Antibody rounds against a helix-hairpin-helix domain from Deinococcus

The target is a helix-hairpin-helix domain-containing protein from Deinococcus, and the chain shown may be one domain of it. The binder is an antibody Fv with a heavy chain (HC) and a light chain (LC). Residues are numbered sequentially along each chain shown, so the numbers may differ from standard antibody schemes. Every structure and every binding effect here is computed, not measured, and any of them could be mistaken.

Target sequence: MPGRTMTRPGMPMMKLAVNIAPETQIAAVPGVGPKLAAAVVHARPFRNSADLIRRVKGIGPKNYVKLGLDRVFTS

Starting design: VH: QVQLVQSGAEVKKPGASVKVSCKASGYISTSAFFHWVRQAPGQRLEWMGWILLSLGITRYSQKFQDRVTITRDTSTTTAYMELSSLRSEDTAVYYCALQPYDESGKSNFIWGQGTMVTVSS VL: DIVMTQSPDSLAVSLGERATINCKSSQSLLDSDDGNNYLAWYQQKPGQPPNLLIYWASNRESGVPDRFSGSGSGTDFTLTISSLQAEDVAVYYCHQDKSDYDTFGGGTKVEIK

Folding the sequences together gives this model.
């Protein structure tokens, strides 16, 4: 089940290269925040989205899609 | 308008397998989950599992995880559910349901018509 | 798994009277990050797939009559039909969408008394 159903207010869709983007840019993604951004940075580099979902605590398949990370994060 | 069309009714013997398909017409995004939910006659809805269309990641109900396999074909926007080692208690209507996400984060199930699977000796 | 317990299993209500259905989850359905309860209510009539009535515990789906309302937060949720109509005879299910593993309540059959 998706853990969230609305998390994307106010921010234009932007692409972030998840393996190199600054932690502050990752934290600025609506719904991500500083704790999840730190977890992302700690776990990189990622081979692909499935690898990210598997290895980042707090990101699972449902909130990955709900937060729009499939459209924001690039490798 | 998105519509889900499932494959037709099946009659199976105990011990066999069944594979039910669910095609989403009019849906072009892969940011969605296909769920499978069954309902034995007169009984409650039972969630079986889902597959994330874009990545193929699955989750299965603990009850079914040893016998169910959910797959998908992104090029045709189709999901499949295969249930093995069938028993008479597996007689049920099997629904697929598509759970897309819109920009507001709302994620409603869009249900297929259901596929009756009858398991009898 | 999050266990969803509905009560009652069935209820009979006179036309025009209030029907109240309860759903209790074994774990909180409230997401502290977005403030939403990941609880939905479905109506199912014989021979049909379920239809969504309420999402996020209290939001009425488009086209659903005003007599349907949802309330509650955390682990305790209620579906209310303020003035039961003949077409409301159905089985009602709560559904949690909080965890990776969805679960449904056992259903509540609503009949005309």
């Amino acid at each position: 089940m998706p853990g969230r159903t609305m998390t994307r207010p106010g921010m234009p869709m932007m692409k972030l290269a998840v393996n190199i983007a600054p932690e502050t840019q990752i934290a600025a993604v609506p719904g991500v925040g500083p704790k999840l951004a730190a977890a992302v940075v700690h776990a990189r580099p990622f081979r692909n989205s499935a690898d990210l979902i598997r290895r980042v605590k707090g990101i699972g398949p449902k909130n990955y899609v709900k937060l729009g990370l499939d459209r924001v994060f690039t490798s | 308008q998105v519509q889900l069309v499932q494959s037709g009714a099946e009659v199976k013997k105990p011990g066999a397998s069944v594979k039910v398909s669910c095609k989403a017409s009019g849906y072009i995004s892969t940011s969605a989950f296909f769920h499978w939910v069954r309902q034995a006659p007169g009984q409650r809805l039972e969630w079986m599992g889902w597959i994330l269309l874009s990545l193929g990641i699955t989750r299965y109900s603990q009850k079914f995880q040893d016998r169910v396999t959910i797959t998908r074909d992104t090029s045709t926007t189709t999901a499949y559910m295969e249930l093995s080692s069938l028993r008479s208690e597996d007689t049920a209507v099997y629904y697929c349901a598509l759970q897309p996400y819109d920009e507001s984060g709302k994620s409603n199930f869009i249900w297929g018509q259901g596929t009756m699977v009858t398991v009898s000796s | 798994d999050i266990v969803m317990t509905q009560s009652p299993d069935s209820l009979a209500v006179s036309l025009g009277e209030r029907a109240t259905i309860n759903c209790k989850s074994s774990q909180s359905l409230l997401d502290s990050d977005d403030g939403n309860n990941y609880l939905a209510w479905y109506q199912q009539k014989p021979g049909q797939p379920p239809n969504l009535l309420i999402y996020w515990a209290s939001n009425r789906e488009s086209g659903v009559p005003d007599r349907f309302s949802g309330s509650g937060s955390g682990t305790d949720f209620t579906l209310t039909i303020s003035s039961l109509q003949a077409e409301d005879v159905a089985v009602y299910y709560c559904h949690q969408d909080k965890s990776d593993y969805d679960t449904f309540g056992g259903g509540t059959k609503v009949e005309i008394k």

The starting design sits mainly on target helix residues, with Pro61, Lys62, Val65 and Lys66 at the center. HC supplies most of the nonpolar surface. In CDR-H1, Phe33 packs against target Pro61, Lys62 and Val65, while Ser31 hydrogen-bonds to target Asp70. In CDR-H2, Trp50 covers Pro61 and Lys62, Leu52 meets Val65, Leu55 meets Ser49, Ile57 touches Ile53 and Pro61, and Arg59 lies on Pro61. Tyr101 of CDR-H3 packs on Val65 and Lys66.

LC supplies most of the charge. Asp31 and Asp34 in CDR-L1 form salt bridges with target Lys66, and Asp102 in CDR-L3 forms one with target Lys62. Tyr38 lies against Lys66, and the backbone of Ser99 hydrogen-bonds to Lys62. This design is the first template. Each round changes the current template, and a replacement is carried forward only if the prediction improves.

Round 1. In CDR-H1 of HC, the replacement is F33Y, which keeps the aromatic ring and adds a hydroxyl group. What happens to predicted binding?

Result: F33Y is expected to hurt badly, and the template keeps Phe33. Phe33 packs on target Pro61, Lys62 and Val65, but the model finds no reliable placement for Tyr33. One possible reason is that the added polar group suits this largely nonpolar contact poorly.

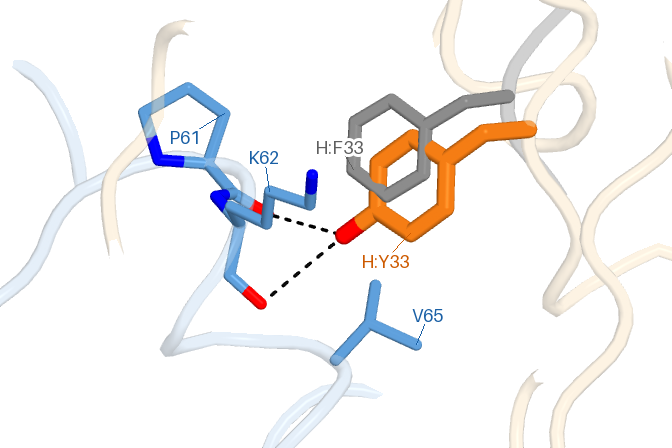
Close-up of HC F33Y with target Pro61, Lys62 and Val65; the old side chain is gray, the new one orange and the target's residues blue. Only one of the repeated predictions is pictured each time, with dashes for its possible hydrogen bonds; the text goes by what most predictions agree on, which may be fewer bonds.

Round 2. Also in CDR-H1 of HC, the replacement is S31R, a small polar side chain exchanged for a long, positively charged one. Is it a gain or a loss?

Result: Predicted affinity rises, and S31R joins the template. Ser31 makes one hydrogen bond to target Asp70. Arg31 forms a salt bridge with Asp70, hydrogen-bonds to the backbone of target Val65, and packs on Val65, Asp70 and Arg71. It also lies close to the like charge of Arg71, and the modelled pose shifts. The likely benefit is the pairing of opposite charges with Asp70, which seems to outweigh the nearby repulsion.

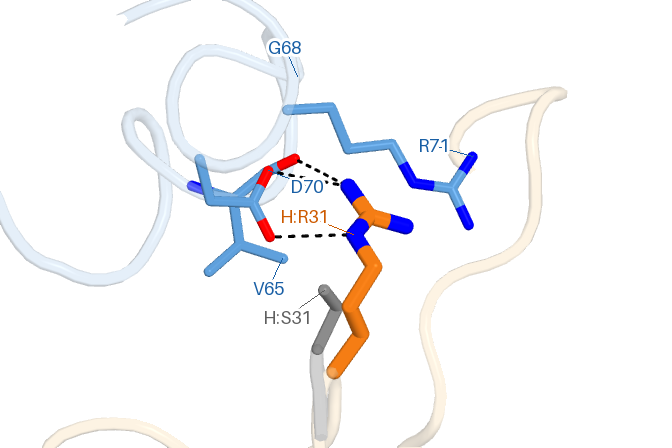
Close-up of HC S31R with target Val65, Gly68, Asp70 and Arg71.

Round 3. In CDR-H2 of HC, the replacement is L52V, which leaves the side chain nonpolar but makes it shorter. Does the interface tolerate the trim?

Result: The modelled interface deteriorates sharply, so Leu52 stays. Leu52 packs on target Val65, whereas Val52 only grazes Pro61 and Val65. The pose shifts as well: HC Leu55 moves from Ser49 to Tyr64, HC Ile57 loses Ile53, and LC Tyr38 loses Lys66. The smaller side chain probably fills the space less well.

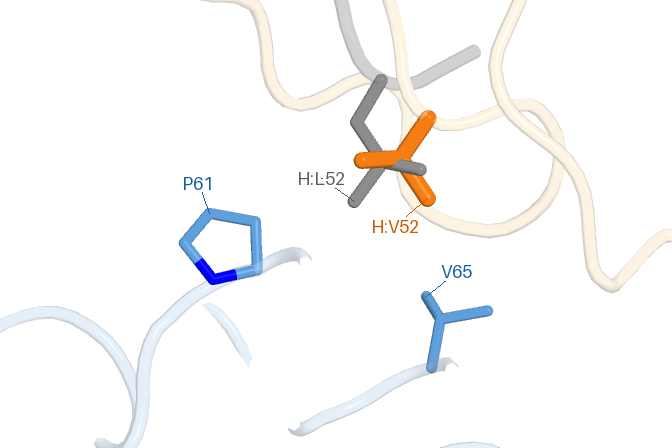
Close-up of HC L52V with target Pro61 and Val65.

Round 4. In CDR-L1 of LC, the replacement is Y38Q, an aromatic side chain exchanged for a smaller, polar, uncharged one. Which does the prediction prefer?

Result: Y38Q is predicted to be beneficial and enters the template beside S31R. Tyr38 packs on target Lys66; Gln38 hydrogen-bonds to it instead, and LC Asp34 now packs on the same lysine. A polar partner may simply suit the charged Lys66 better than an aromatic ring does.

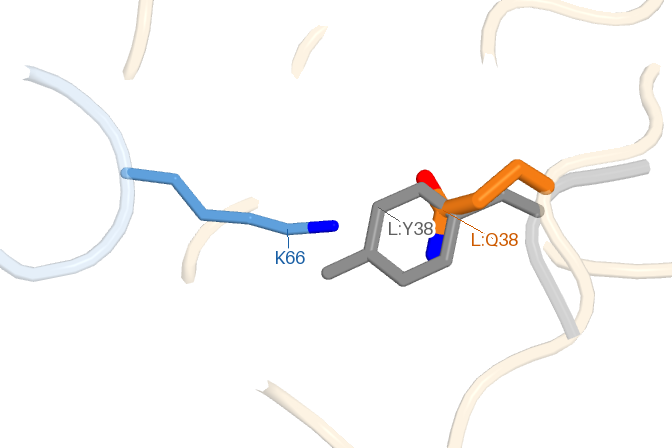
Close-up of LC Y38Q with target Lys66.

Round 5. Two HC replacements come together, R31Y/R59L, the first in CDR-H1 and the second in CDR-H2. Both remove a positive charge. How does the pair fare?

Result: A large predicted loss, and the template is unchanged. Arg31 has its salt bridge with target Asp70 and its hydrogen bond to the backbone of Val65; Tyr31 keeps only packing on Asp70 and Arg71. Arg59 makes slight contact with Pro61 in the template, and Leu59 has no steady contact. Elsewhere, HC Ile57 loses Pro61, LC Asp97 exchanges its backbone hydrogen bond to Lys62 for a salt bridge with it, and LC Asp100 hydrogen-bonds to the backbone of Lys62. Losing the charge pairing at position 31 is a plausible cause, but this round cannot separate the two replacements.

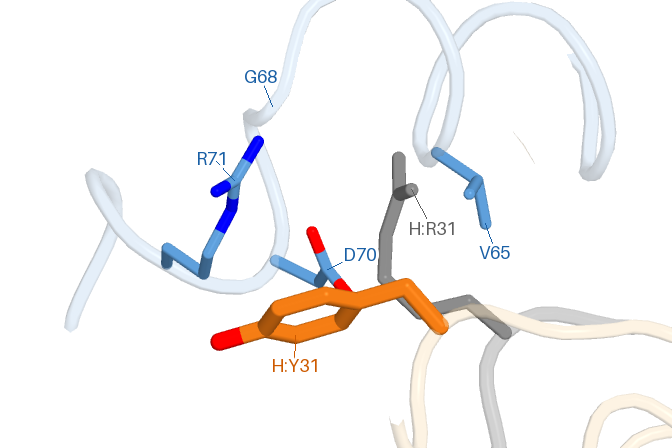
Close-up of HC R31Y with target Val65, Gly68, Asp70 and Arg71.

Round 6. In CDR-L1 of LC, the replacement is D33N, which removes a negative charge at nearly constant size. Does the charge matter here?

Result: D33N is predicted to be neutral, so the template keeps Asp33. Asp33 packs on target Leu67. Asn33 does the same and adds a hydrogen bond to the backbone of target Gly31. The contacts do not show why this extra bond brings no predicted benefit.

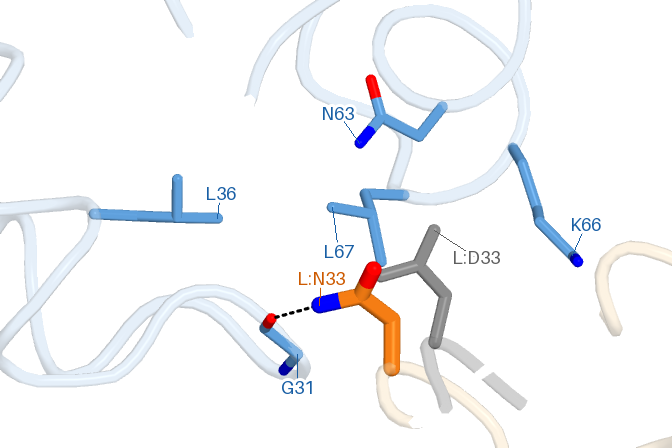
Close-up of LC D33N with target Gly31, Leu36, Asn63, Lys66 and Leu67.

Round 7. Back in CDR-H1 of HC, the replacement is F33M, a flexible nonpolar chain in place of an aromatic ring. Can it do the same job?

Result: Predicted affinity falls steeply, and Phe33 remains. Phe33 reaches target Pro61, Lys62 and Val65, while Met33 packs only on Lys62. Without the broad aromatic face, the side chain appears to cover less of this surface.

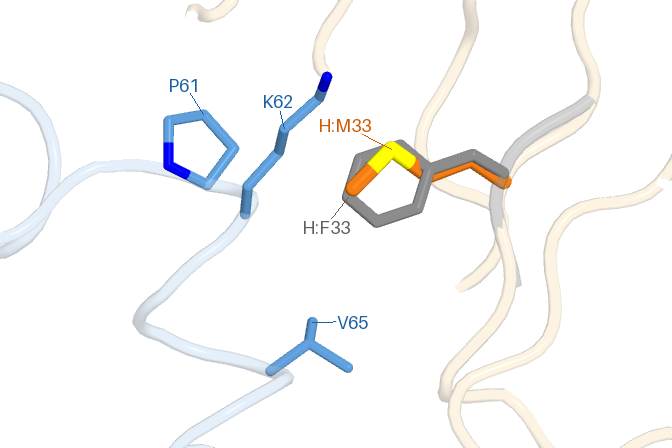
Close-up of HC F33M with target Pro61, Lys62 and Val65.

Round 8. L52V in CDR-H2 of HC is tried again, now on a template that carries Gln38 in LC. Does the new background alter the answer?

Result: L52V is again expected to hurt by a wide margin, and Leu52 stays. The packing of Leu52 on target Val65 disappears, and Val52 has only slight contact with Pro61. As before, the shorter side chain probably leaves a gap.

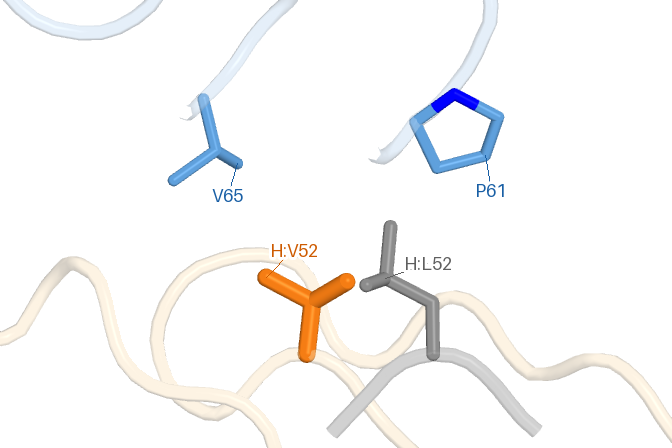
Close-up of HC L52V with target Pro61 and Val65, on the later template.

Round 9. In CDR-H2 of HC, the replacement is I57P, which brings in a nonpolar residue with a constrained backbone. What does the model make of it?

Result: I57P is predicted to be strongly deleterious, and the template holds. Yet Ile57 and Pro57 both pack on target Pro61, so the listed contacts do not account for the loss. Proline's rigidity may disturb the loop, though nothing in the contacts confirms that.

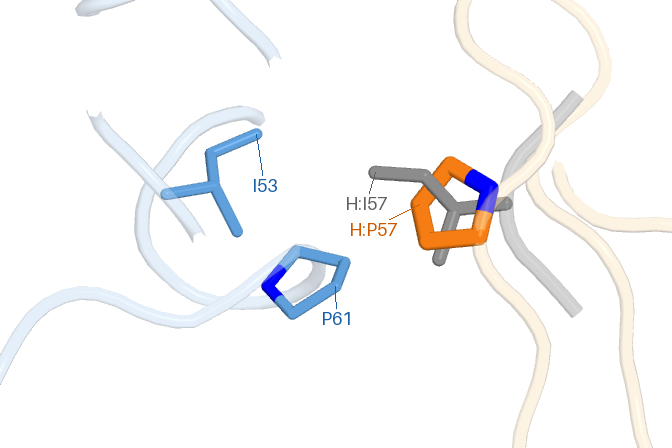
Close-up of HC I57P with target Ile53 and Pro61.

Round 10. In CDR-H1 of HC, the replacement is R31I, which exchanges a charged side chain for a nonpolar one. Is packing alone enough?

Result: A large predicted loss, so Arg31 is kept. Ile31 still packs on target Val65 and Asp70, but the salt bridge with Asp70 and the hydrogen bond to the backbone of Val65 are gone, as is the packing on Arg71. An uncharged side chain cannot pair with the acidic Asp70, which probably explains much of the fall.

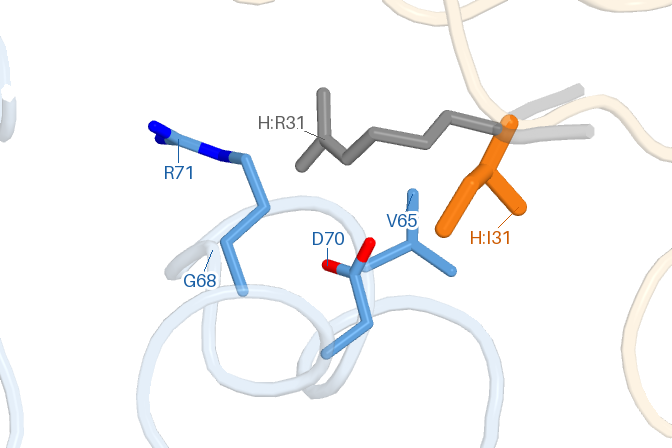
Close-up of HC R31I with target Val65, Gly68, Asp70 and Arg71.

Round 11. Two LC replacements arrive together, Q38H/D100N, the first in CDR-L1 and the second in CDR-L3. Do they improve on the template?

Result: Together they are expected to hurt, and neither is carried forward. Gln38 hydrogen-bonds to target Lys66, while His38 scarcely meets it. Asp100 has only light contact with Pro61 and Lys62; Asn100 gains a hydrogen bond to the backbone of Lys62. The weakened contact with Lys66 may outweigh that gain, but the effects of the two replacements remain tangled.

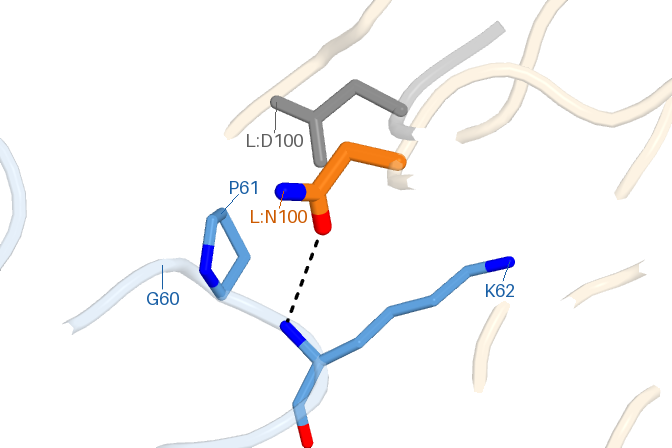
Close-up of LC D100N with target Gly60, Pro61 and Lys62.

Round 12. Two HC replacements are paired, L52F/Y101F. The first puts a larger aromatic side chain in CDR-H2; the second removes a hydroxyl group in CDR-H3. What is the combined effect?

Result: The modelled interface deteriorates, and the template stands. Phe52 still packs on target Val65, and Phe101 still packs on Val65 and Lys66, just as the residues they replace do. The one listed loss is the backbone hydrogen bond from LC Asp97 to Lys62. These contacts explain the outcome only weakly, and they do not show which replacement is responsible.

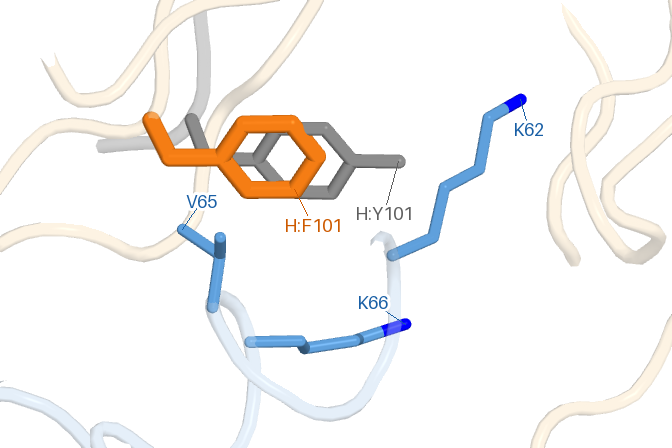
Close-up of HC Y101F with target Lys62, Val65 and Lys66.

Round 13. One replacement falls in each chain: HC L55I in CDR-H2 and LC D100L in CDR-L3. The first changes the shape of a nonpolar side chain, and the second swaps a negative charge for a nonpolar group. Gain or loss?

Result: Predicted affinity drops heavily, and both positions revert. Ile55 keeps the packing on target Ser49, and Leu100 packs more firmly than Asp100 on Pro61 and Lys62. However, HC Ile57 loses its contact with Pro61. That loss may contribute, but it hardly seems enough for so large an effect, and the pair cannot be split.

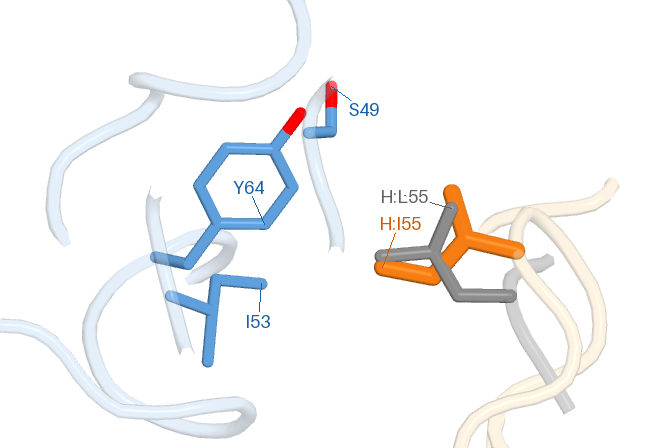
Close-up of HC L55I with target Ser49, Ile53 and Tyr64.

Round 14. Two HC replacements come together, W50F/D102V. The first puts a smaller aromatic ring in CDR-H2; the second exchanges a negative charge for a nonpolar side chain in CDR-H3. Does the pair help?

Result: A predicted gain, and both replacements enter the template. Phe50 packs on target Pro61 and Lys62, as Trp50 does, and position 102 has no steady target contact before or after. The visible gains are in LC, where Asp100 now packs on Gly60 and Pro61 and hydrogen-bonds to the backbone of Lys62; LC Asp34 gives up its packing on Lys66. The smaller ring may leave room for this rearrangement, but the credit cannot be assigned to either replacement.

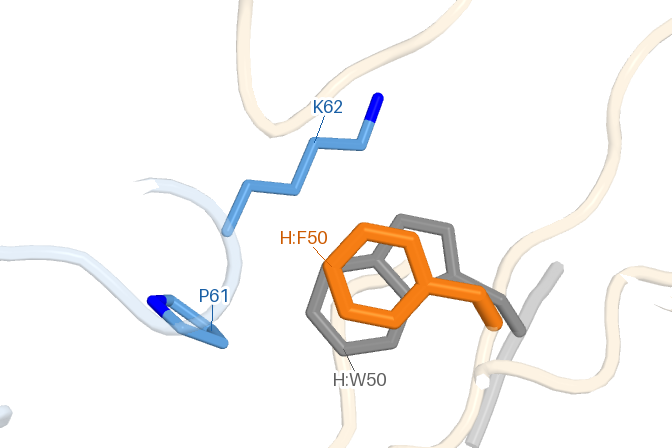
Close-up of HC W50F with target Pro61 and Lys62.

Round 15. In CDR-H2 of HC, the replacement is I57R, a nonpolar side chain exchanged for a long, positively charged one. Does the charge find a use?

Result: I57R is predicted to be deleterious, so Ile57 stays. In the template, Ile57 packs on target Ala50, Ile53 and Pro61; Arg57 retains only Ala50. LC Asp100 also loses its packing on Pro61. A charged side chain probably fits this nonpolar patch poorly.

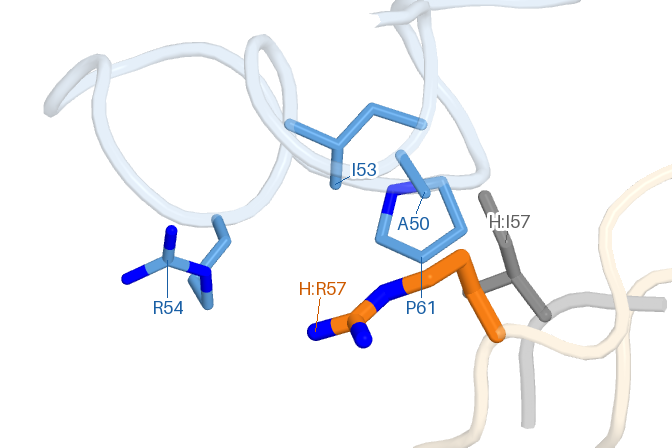
Close-up of HC I57R with target Ala50, Ile53, Arg54 and Pro61.

The best design overall is therefore the template formed in Round 14. It carries S31R/W50F/D102V in HC and Y38Q in LC, and it is predicted to bind far better than the starting design.

Final design: VH: QVQLVQSGAEVKKPGASVKVSCKASGYISTRAFFHWVRQAPGQRLEWMGFILLSLGITRYSQKFQDRVTITRDTSTTTAYMELSSLRSEDTAVYYCALQPYVESGKSNFIWGQGTMVTVSS VL: DIVMTQSPDSLAVSLGERATINCKSSQSLLDSDDGNNQLAWYQQKPGQPPNLLIYWASNRESGVPDRFSGSGSGTDFTLTISSLQAEDVAVYYCHQDKSDYDTFGGGTKVEIK

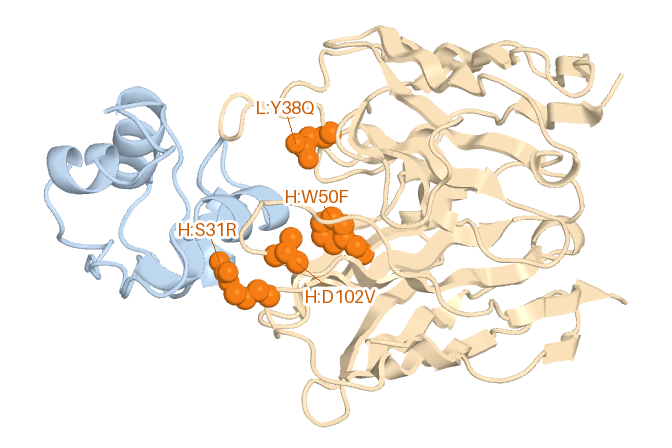
The whole final complex, with the target pale blue, the binder pale orange, and the side chains that differ from the start shown as orange spheres.

What does this target want from a binder? The predictions favor a nonpolar HC surface over target Pro61, Val65 and their neighbors. Position 33 wants Phe: both Tyr and Met are predicted to be much worse. Position 52 wants Leu, since Val loses heavily in two backgrounds; Phe there has been tried only alongside Y101F, so its own effect is open. Position 57 wants Ile, and both Pro and Arg are best avoided. At position 50, Phe is favored in company with D102V, though its separate contribution is unknown.

Around that surface, the predictions favor matched charge and polarity. HC position 31 wants Arg, which can pair with target Asp70; Ser, Ile and, in a paired test, Tyr all fare worse. Target Lys62 and Lys66 are met by acidic LC residues, with Asp31 and Asp34 bridging to Lys66 and Asp102 to Lys62, although none of these three has been varied. LC position 38 favors Gln over Tyr, and His looks poor in a paired test. LC position 33 accepts Asp or Asn equally. Asp100 is worth keeping for now, since both designs that replace it are predicted to be worse, but each also carries a second change.